The binder, a nanobody, covers a surface of strands, helices and loops, rich in aromatic side chains, on a DUF4440 domain-containing protein from Bacillales. All structures and binding outcomes here are computed, with no experiment behind them.

Target: MNYEEALKKYIEATNTHDFNNVKKVLHDKAIYWFTNKTCTSISDIQNYFENAWKLIKEEVYTAKDIQWISTDQNSATCIYTYHYEGYYNGKLVSGNGRATNIFIKTNNNEWKLIHEHLSSLA

Starting binder: QLQLVESGGGLVQAGGSLRLSCTASGSADIMGWFRQGPGKEREFVASILVSDGSTYYVDSVKGRFTISRDNAKNTLYLQMNSLKSEDTAVYYCAALNLTGLSEWDHWGKGTRVTVSS

Modelled complex:
């Protein structure tokens, strides 16, 4: 089952702070949802990551308590608690919340992230 | 929605002082001030970490400007002393939360400061 590996690769790519690595794991039609923002294109998603990495230096993003809530041969959906920490003007800061990720298997037998929804813990 | 409302702008002579206020309708993890001078891009001025009160300033205002916050009133202040003509700008209150989005995503409408010589 490659979808568990796909999530690991996505988290690993995020932590390189290089969007070329993240792009390799994204489906071309990926959509991200945040409380006050929607990213509907790869360009929108790139801006989100690069702005975040500019603001919070040396960011480390992790996923805890991962649950695969729906899986079949061509799709997989997980939820988890995300945590990140990094530096704002040299001061260690951290954040956390909830994530939903949807992966689909492409015609190339590659698992790609097609949806991410981030929200607060409560 | 987090709402930010600035006040305290006006006309002041060079060397003078002015205090800006920004009232927030909800919580934020980092609050700050940006400014946009005539014909210039918006630039960072100062910020404060709400959790421990740590402050950060752009070099051009260090020693002259002081950012502070009254937690009880949920109000951010910028005390501006020894004002120079270069400080003439629209000043914006800004905020961000470290949950979800890591970007300055809440902005006030701005308050104008004009420093005359």
């Amino acid at each position: 089952m490659n979808y568990e590996e796909a999530l690991k690769k996505y988290i690993e790519a995020t932590n390189t702070h290089d969007f070329n690595n993240v792009k390799k794991v994204l489906h071309d039609k990926a959509i991200y949802w945040f409380t006050n923002k929607t990213c509907t294109s790869i360009s929108d998603i790139q801006n989100y990551f690069e702005n975040a990495w500019k603001l919070i230096k040396e960011e480390v993003y992790t996923a805890k308590d991962i649950q695969w809530i729906s899986t079949d041969q061509n799709s997989a959906t997980c939820i988890y608690t995300y945590h990140y920490e990094g530096y704002y003007n040299g001061k260690l800061v951290s954040g956390n919340g909830r994530a939903t990720n949807i992966f689909i298997k492409t015609n190339n037998n590659e698992w790609k992230l097609i949806h991410e929804h981030l929200s607060s813990l409560a | 929605q987090l709402q930010l409302v600035e006040s305290g702008g006006g006309l002041v002579q060079a060397g003078g002082s002015l205090r800006l206020s920004c009232t927030a309708s909800g919580s934020a993890d980092i609050m700050g001030w940006f400014r946009q001078g005539p014909g210039k891009e918006r630039e960072f001025v100062a910020s404060i970490l709400v959790s421990d009160g740590s402050t950060y300033y752009v070099d051009s205002v260090k020693g002259r400007f002081t950012i502070s916050r009254d937690n009880a009133k949920n109000t951010l202040y910028l005390q501006m002393n020894s004002l120079k003509s270069e400080d003439t700008a629209v000043y914006y209150c800004a905020a961000l939360n470290l949950t979800g989005l890591s970007e300055w995503d809440h902005w006030g409408k701005g308050t104008r400061v004009t420093v005359s010589s």

Numbering runs sequentially along each chain and follows no antibody scheme. Each design mutates the parent, meaning the best binder so far.

Design 1 changes Asp52 to Gln, Trp104 to Met and His106 to Asn. Asp52 forms a salt bridge with target Lys91, while the others only graze the target. When it comes to these mutations, predicted binding gets far worse. No reliable pose emerges, so blaming the lost charge is only a guess.

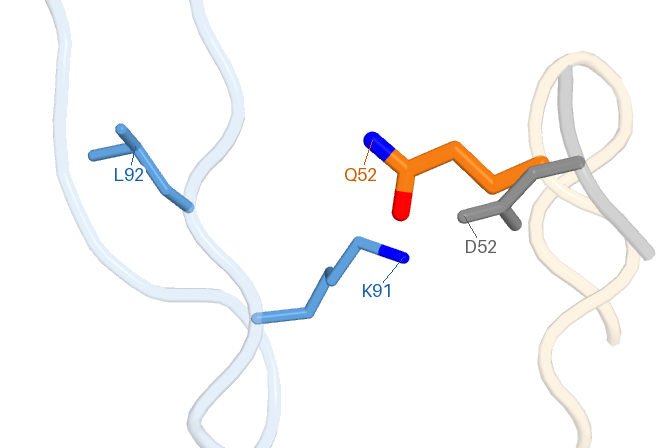
Asp52 to Gln is overlaid on the parent's pose, with the old side chain gray, the new one orange, and target Lys91 and Leu92 blue. Each close-up shows one of several predicted models, with close polar atoms joined by dashes; the description keeps to bonds found in a majority of the models.

Design 2 changes Ile30 to Tyr and Leu98 to Ile. Ile30 rests against target Tyr88, and Leu98 touches target Val93 and makes a backbone hydrogen bond to Tyr84. This binder is predicted to bind far more loosely. It cannot be placed confidently, so contacts offer no explanation.

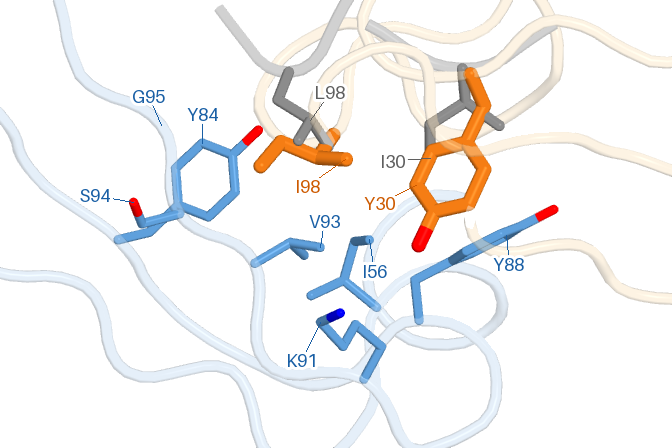
Ile30 to Tyr and Leu98 to Ile are overlaid on the parent's pose near target Tyr84, Tyr88 and Val93.

Design 3 changes Tyr56, which lies against target Tyr88 and Asn89, to Trp. Compared with the parent, this produces tighter predicted binding, and the mutation carries forward. Trp56 keeps those contacts and adds target Lys91, probably because its larger ring covers more surface.

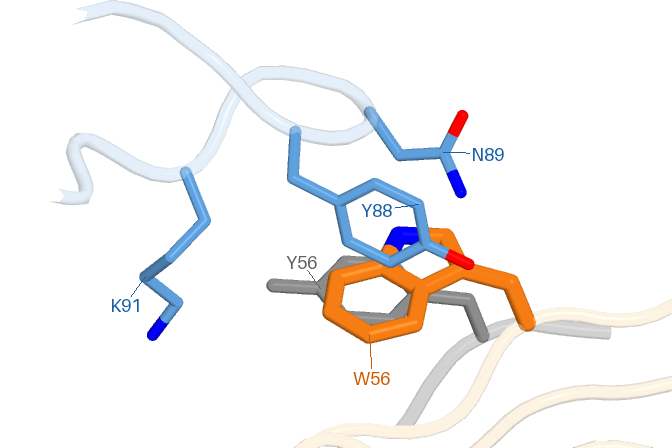
Tyr56 to Trp appears with target Tyr88, Asn89 and Lys91.

Design 4 changes Ser47, which hydrogen-bonds to target Tyr88, to Glu. Once Glu47 is in the sequence, predicted affinity is lower. It adds a bond to target Asn89, but binder Gly100 loses target Tyr82 and binder Leu101 loses Phe34 and Phe49. The longer side chain may shift the whole binder.

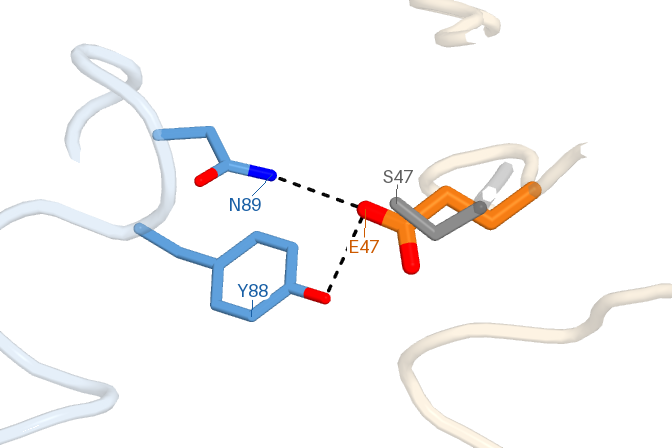
Ser47 to Glu appears with target Tyr88 and Asn89.

Design 5 changes Leu49 to Val, Leu98 to Ile and Gly100 to Glu. On the target, Leu49 touches Lys91, Leu98 touches Tyr84 and Val93, and the Gly100 backbone bonds to Tyr82. With this set, modelled binding gets far worse. Glu100 gains target Phe34, Thr35, Tyr48 and Leu118. Burying its charge may be costly, though the mutations cannot be separated.

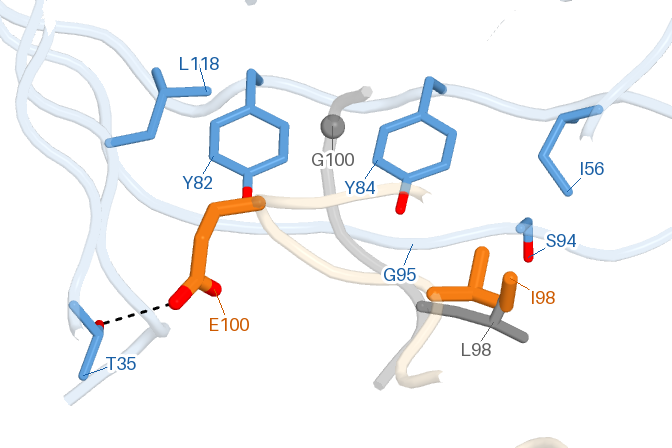
Gly100 to Glu and Leu98 to Ile appear with target Thr35, Tyr82, Tyr84 and Leu118.

Design 6 changes Leu49 to Ile, Thr99 to Asp and Leu101 to Arg. On the target, Leu49 meets Lys91, Thr99 meets Thr35 and Tyr84, and Leu101 sits among Phe34, Tyr48, Phe49, Ala52 and Trp53. This binder is predicted to bind more tightly and becomes the parent. Ile49 adds target Tyr88, Asp99 bonds to target Tyr82 and Ser120, and Arg101 reaches target Thr14, Tyr61 and Leu118. Arginine's length plausibly fills the pocket better, but any of the mutations could contribute.

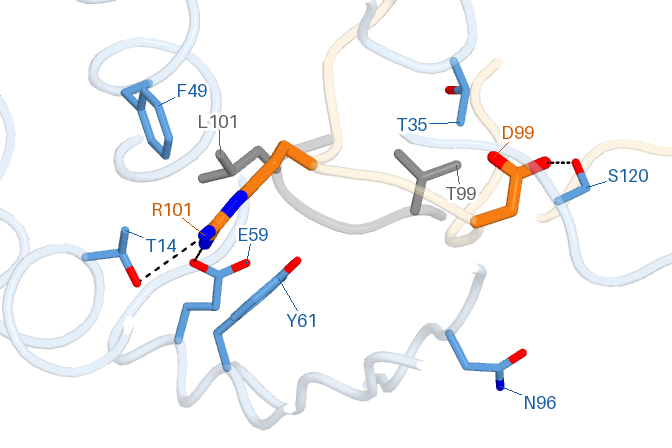
Leu101 to Arg and Thr99 to Asp appear with target Thr14, Glu59, Tyr61 and Ser120.

Design 7 changes Trp56 to Arg and Gly100 to Ile. Trp56 covers target Tyr88, Asn89 and Lys91, and the Gly100 backbone bonds to target Tyr82 and Tyr84. Against the parent, the pair produces far looser predicted binding. Arg56 retains only target Asn89, and Ile100 loses the backbone bonds. Lost ring packing and a crowded loop may both matter.

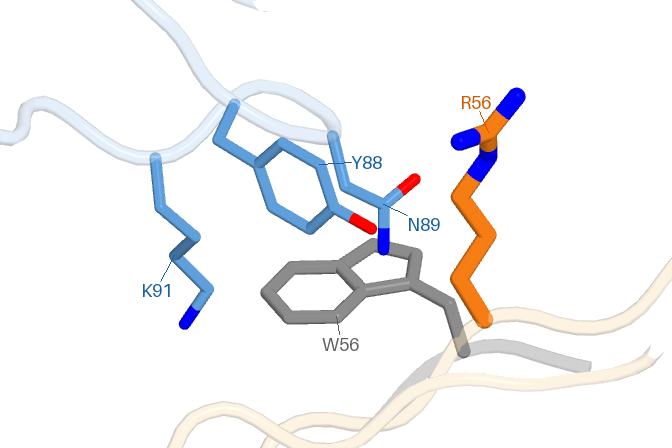
Trp56 to Arg appears with target Tyr88, Asn89 and Lys91.

Design 8 changes Asp99 to Thr and Gly100 to Ser. Both old residues bond to target Tyr82, with Asp99 also engaging target Ser120 and Gly100 target Tyr84. Once these mutations are in, expected affinity is lower. Ser100 bonds to target Glu59, but Thr99 only brushes the surface. The new contacts apparently fail to replace the lost bonds.

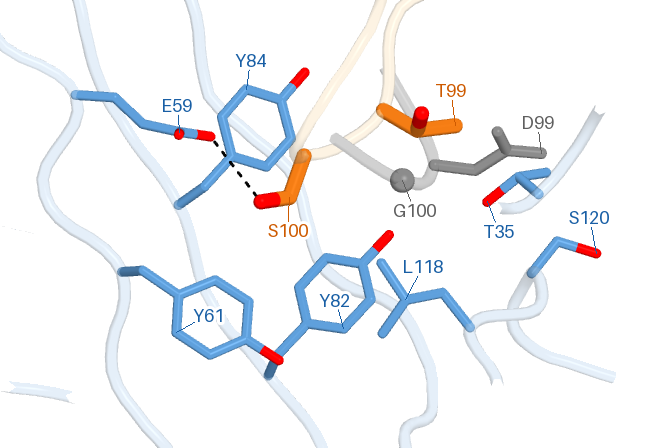
Asp99 to Thr and Gly100 to Ser appear with target Glu59, Tyr82 and Ser120.

Design 9 changes Asp99 to Ile, Gly100 to Arg and Trp104 to Phe. Between them, the first two bond to target Tyr82, Tyr84 and Ser120, while Trp104 touches target Leu55. For this combination, computed binding gets far worse. Phe104 keeps its contact and Arg100 meets target Phe34, which binder Arg101 loses, suggesting that the arginines compete for space.

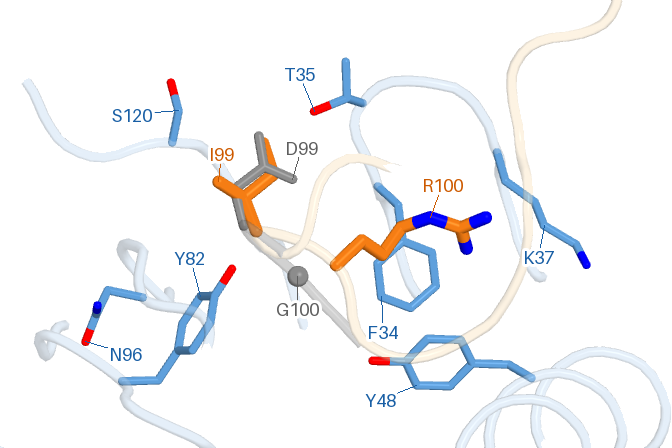
Gly100 to Arg and Asp99 to Ile appear with target Phe34, Tyr82 and Ser120.

Design 10 changes Asp52 to Gly, Leu98 to Asp and Ser102 to Thr. On the target, Asp52 pairs with Lys91, Leu98 lies along Tyr84, Ser94 and Asn96, and Ser102 bonds to Tyr84. This binder is expected to bind far more loosely. There is no trustworthy pose, though losing a salt bridge and a hydrophobic side chain could be responsible.

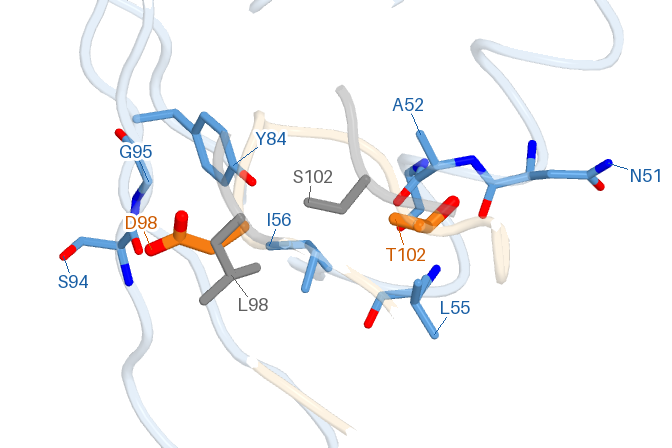
Leu98 to Asp and Ser102 to Thr are overlaid on the parent's pose near target Ala52, Tyr84 and Ser94.

Design 11 changes Arg101, nestled among target Thr14, Phe34, Phe49, Tyr61 and Leu118, to Tyr. Relative to the parent, this produces far looser modelled binding. Tyr101 touches only target Phe34 and Tyr48. A rigid, neutral ring probably cannot follow arginine's path into the pocket.

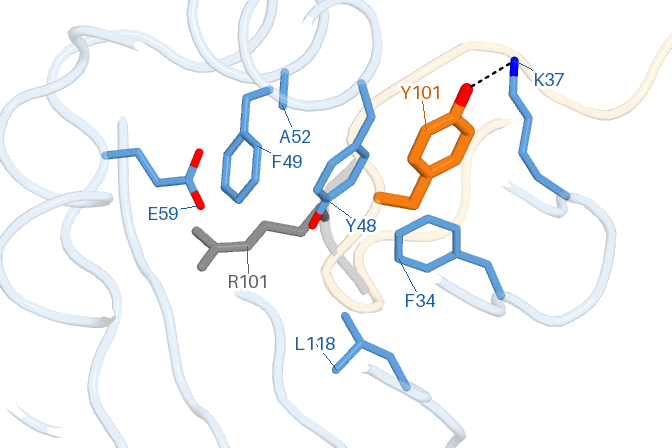
Arg101 to Tyr appears with target Phe34, Tyr48, Phe49 and Glu59.

Design 12 changes Leu96 to Pro and Glu103 to Pro. Leu96 touches target Leu55, and Glu103 leans on target Tyr48 and bonds to Asn51. With both prolines in place, predicted affinity is far lower. Local packing survives, but binder Trp56, Asp99 and Gly100 lose hydrogen bonds, perhaps because the loop is distorted.

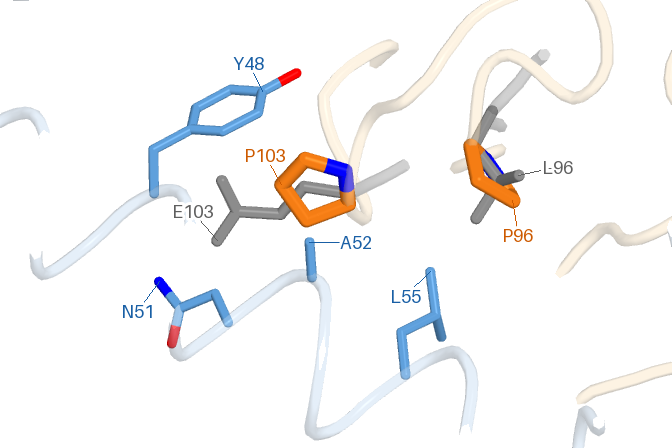
Leu96 to Pro and Glu103 to Pro appear with target Tyr48, Asn51, Ala52 and Leu55.

Design 13 changes Ser102, which hydrogen-bonds to target Tyr84, to Pro. Here, predicted binding gets worse. Pro102 presses against target Ile56 and Tyr84, but the hydroxyl is gone and binder Asp99 loses its bonds to target Tyr82 and Ser120. The added packing seems too little to compensate.

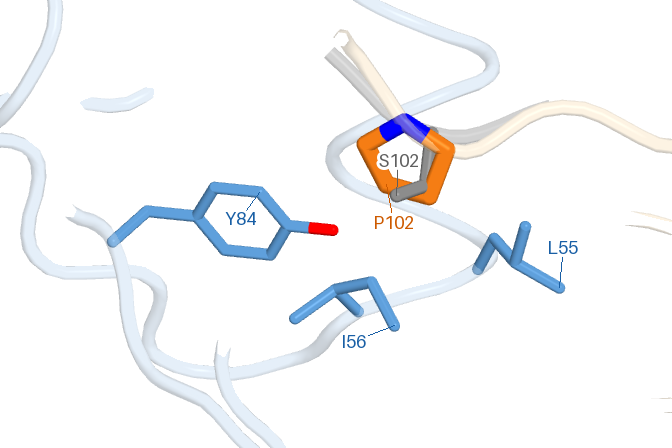
Ser102 to Pro appears with target Leu55, Ile56 and Tyr84.

Design 14 changes Ile49 to Phe and Gly100 to Pro. Ile49 contacts target Tyr88 and Lys91, and Gly100 bonds to target Tyr82 and Tyr84. This binder is modelled to bind more loosely. Phe49 trades target Tyr88 for Val93, while Pro100 lies against target Tyr61, Tyr82 and Tyr84 without the backbone bonds. Either change could account for the loss.

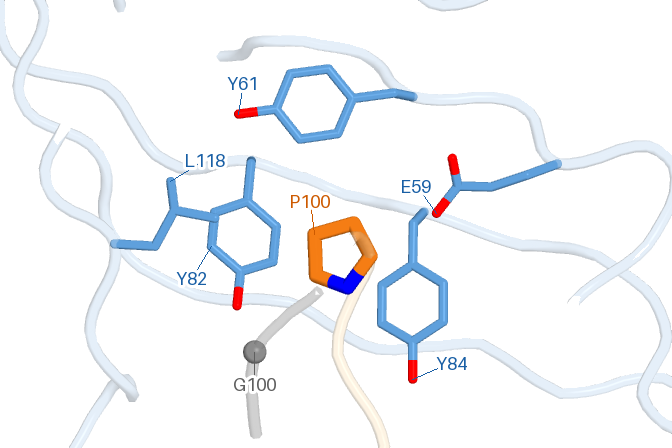
Gly100 to Pro appears with target Tyr61, Tyr82 and Tyr84, with the parent overlaid on the new pose.

Design 15 changes only Ile49, the neighbor of target Tyr88 and Lys91, to Phe. Compared with the parent, this produces looser predicted binding. Phe49 again swaps target Tyr88 for Val93, and binder Ser54 loses its bond to target Lys91. The ring is probably too bulky here.

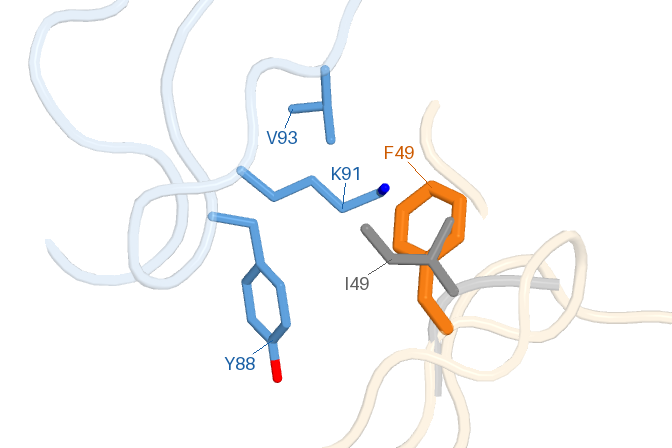
Ile49 to Phe appears with target Tyr88, Lys91 and Val93.

Design 16 changes Ser102 to Pro and Glu103 to Val. Ser102 bonds to target Tyr84, and Glu103 contacts target Tyr48 and Asn51. Once both are in the sequence, predicted affinity is higher, and both are kept. Pro102 covers target Leu55, Ile56 and Tyr84, while Val103 adds target Ala52. Since Pro102 alone is unfavorable, Val103 makes the difference, perhaps by completing a nonpolar face against the target helix.

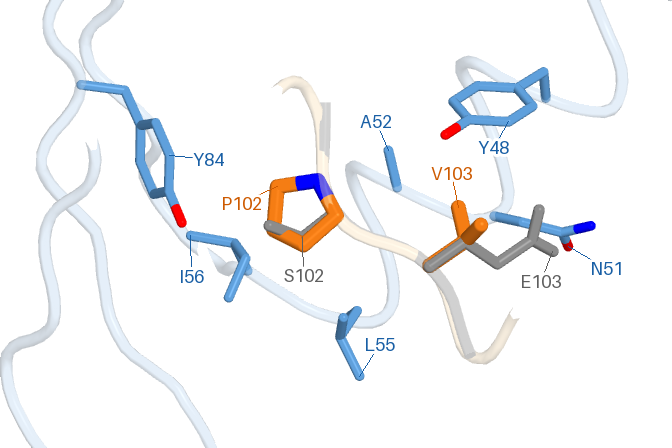
Ser102 to Pro and Glu103 to Val appear with target Tyr48, Ala52, Leu55 and Ile56.

Design 16 is the best overall, with a confidently modelled interface and far better predicted binding than the start. It carries Leu49 to Ile, Tyr56 to Trp, Thr99 to Asp, Leu101 to Arg, Ser102 to Pro and Glu103 to Val.

Final binder: QLQLVESGGGLVQAGGSLRLSCTASGSADIMGWFRQGPGKEREFVASIIVSDGSTWYVDSVKGRFTISRDNAKNTLYLQMNSLKSEDTAVYYCAALNLDGRPVWDHWGKGTRVTVSS

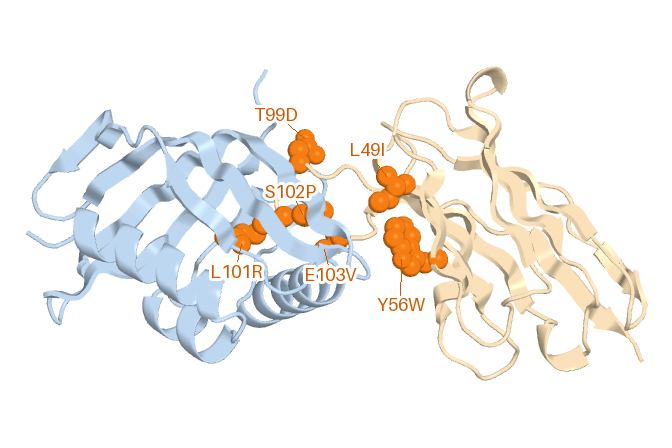
The final complex shows the target in pale blue and the binder in pale orange, with side chains changed from the start as orange spheres.

Around target Tyr88, Asn89 and Lys91, the predictions favor a binder with a broad aromatic at 56, a branched aliphatic at 49 and a small hydrogen-bonding residue at 47, with Asp52 supplying a salt bridge. At binder position 101 they favor arginine, which in the final model threads through the aromatic pocket and pairs with target Glu59 and Glu116. Against the target helix spanning Tyr48 to Leu55, they favor nonpolar Pro102 and Val103 together, flanked by binder Leu96 and Trp104.

They also favor keeping binder Leu98 and Gly100, whose backbones bond to target Tyr84 and Tyr82. Every design replacing either fares worse, though always alongside other mutations. The binder changes to avoid, on these predictions, are Glu47, Phe49, Tyr101, Pro102 on its own, and paired prolines at 96 and 103. A new local contact often fails to pay when it disturbs contacts elsewhere.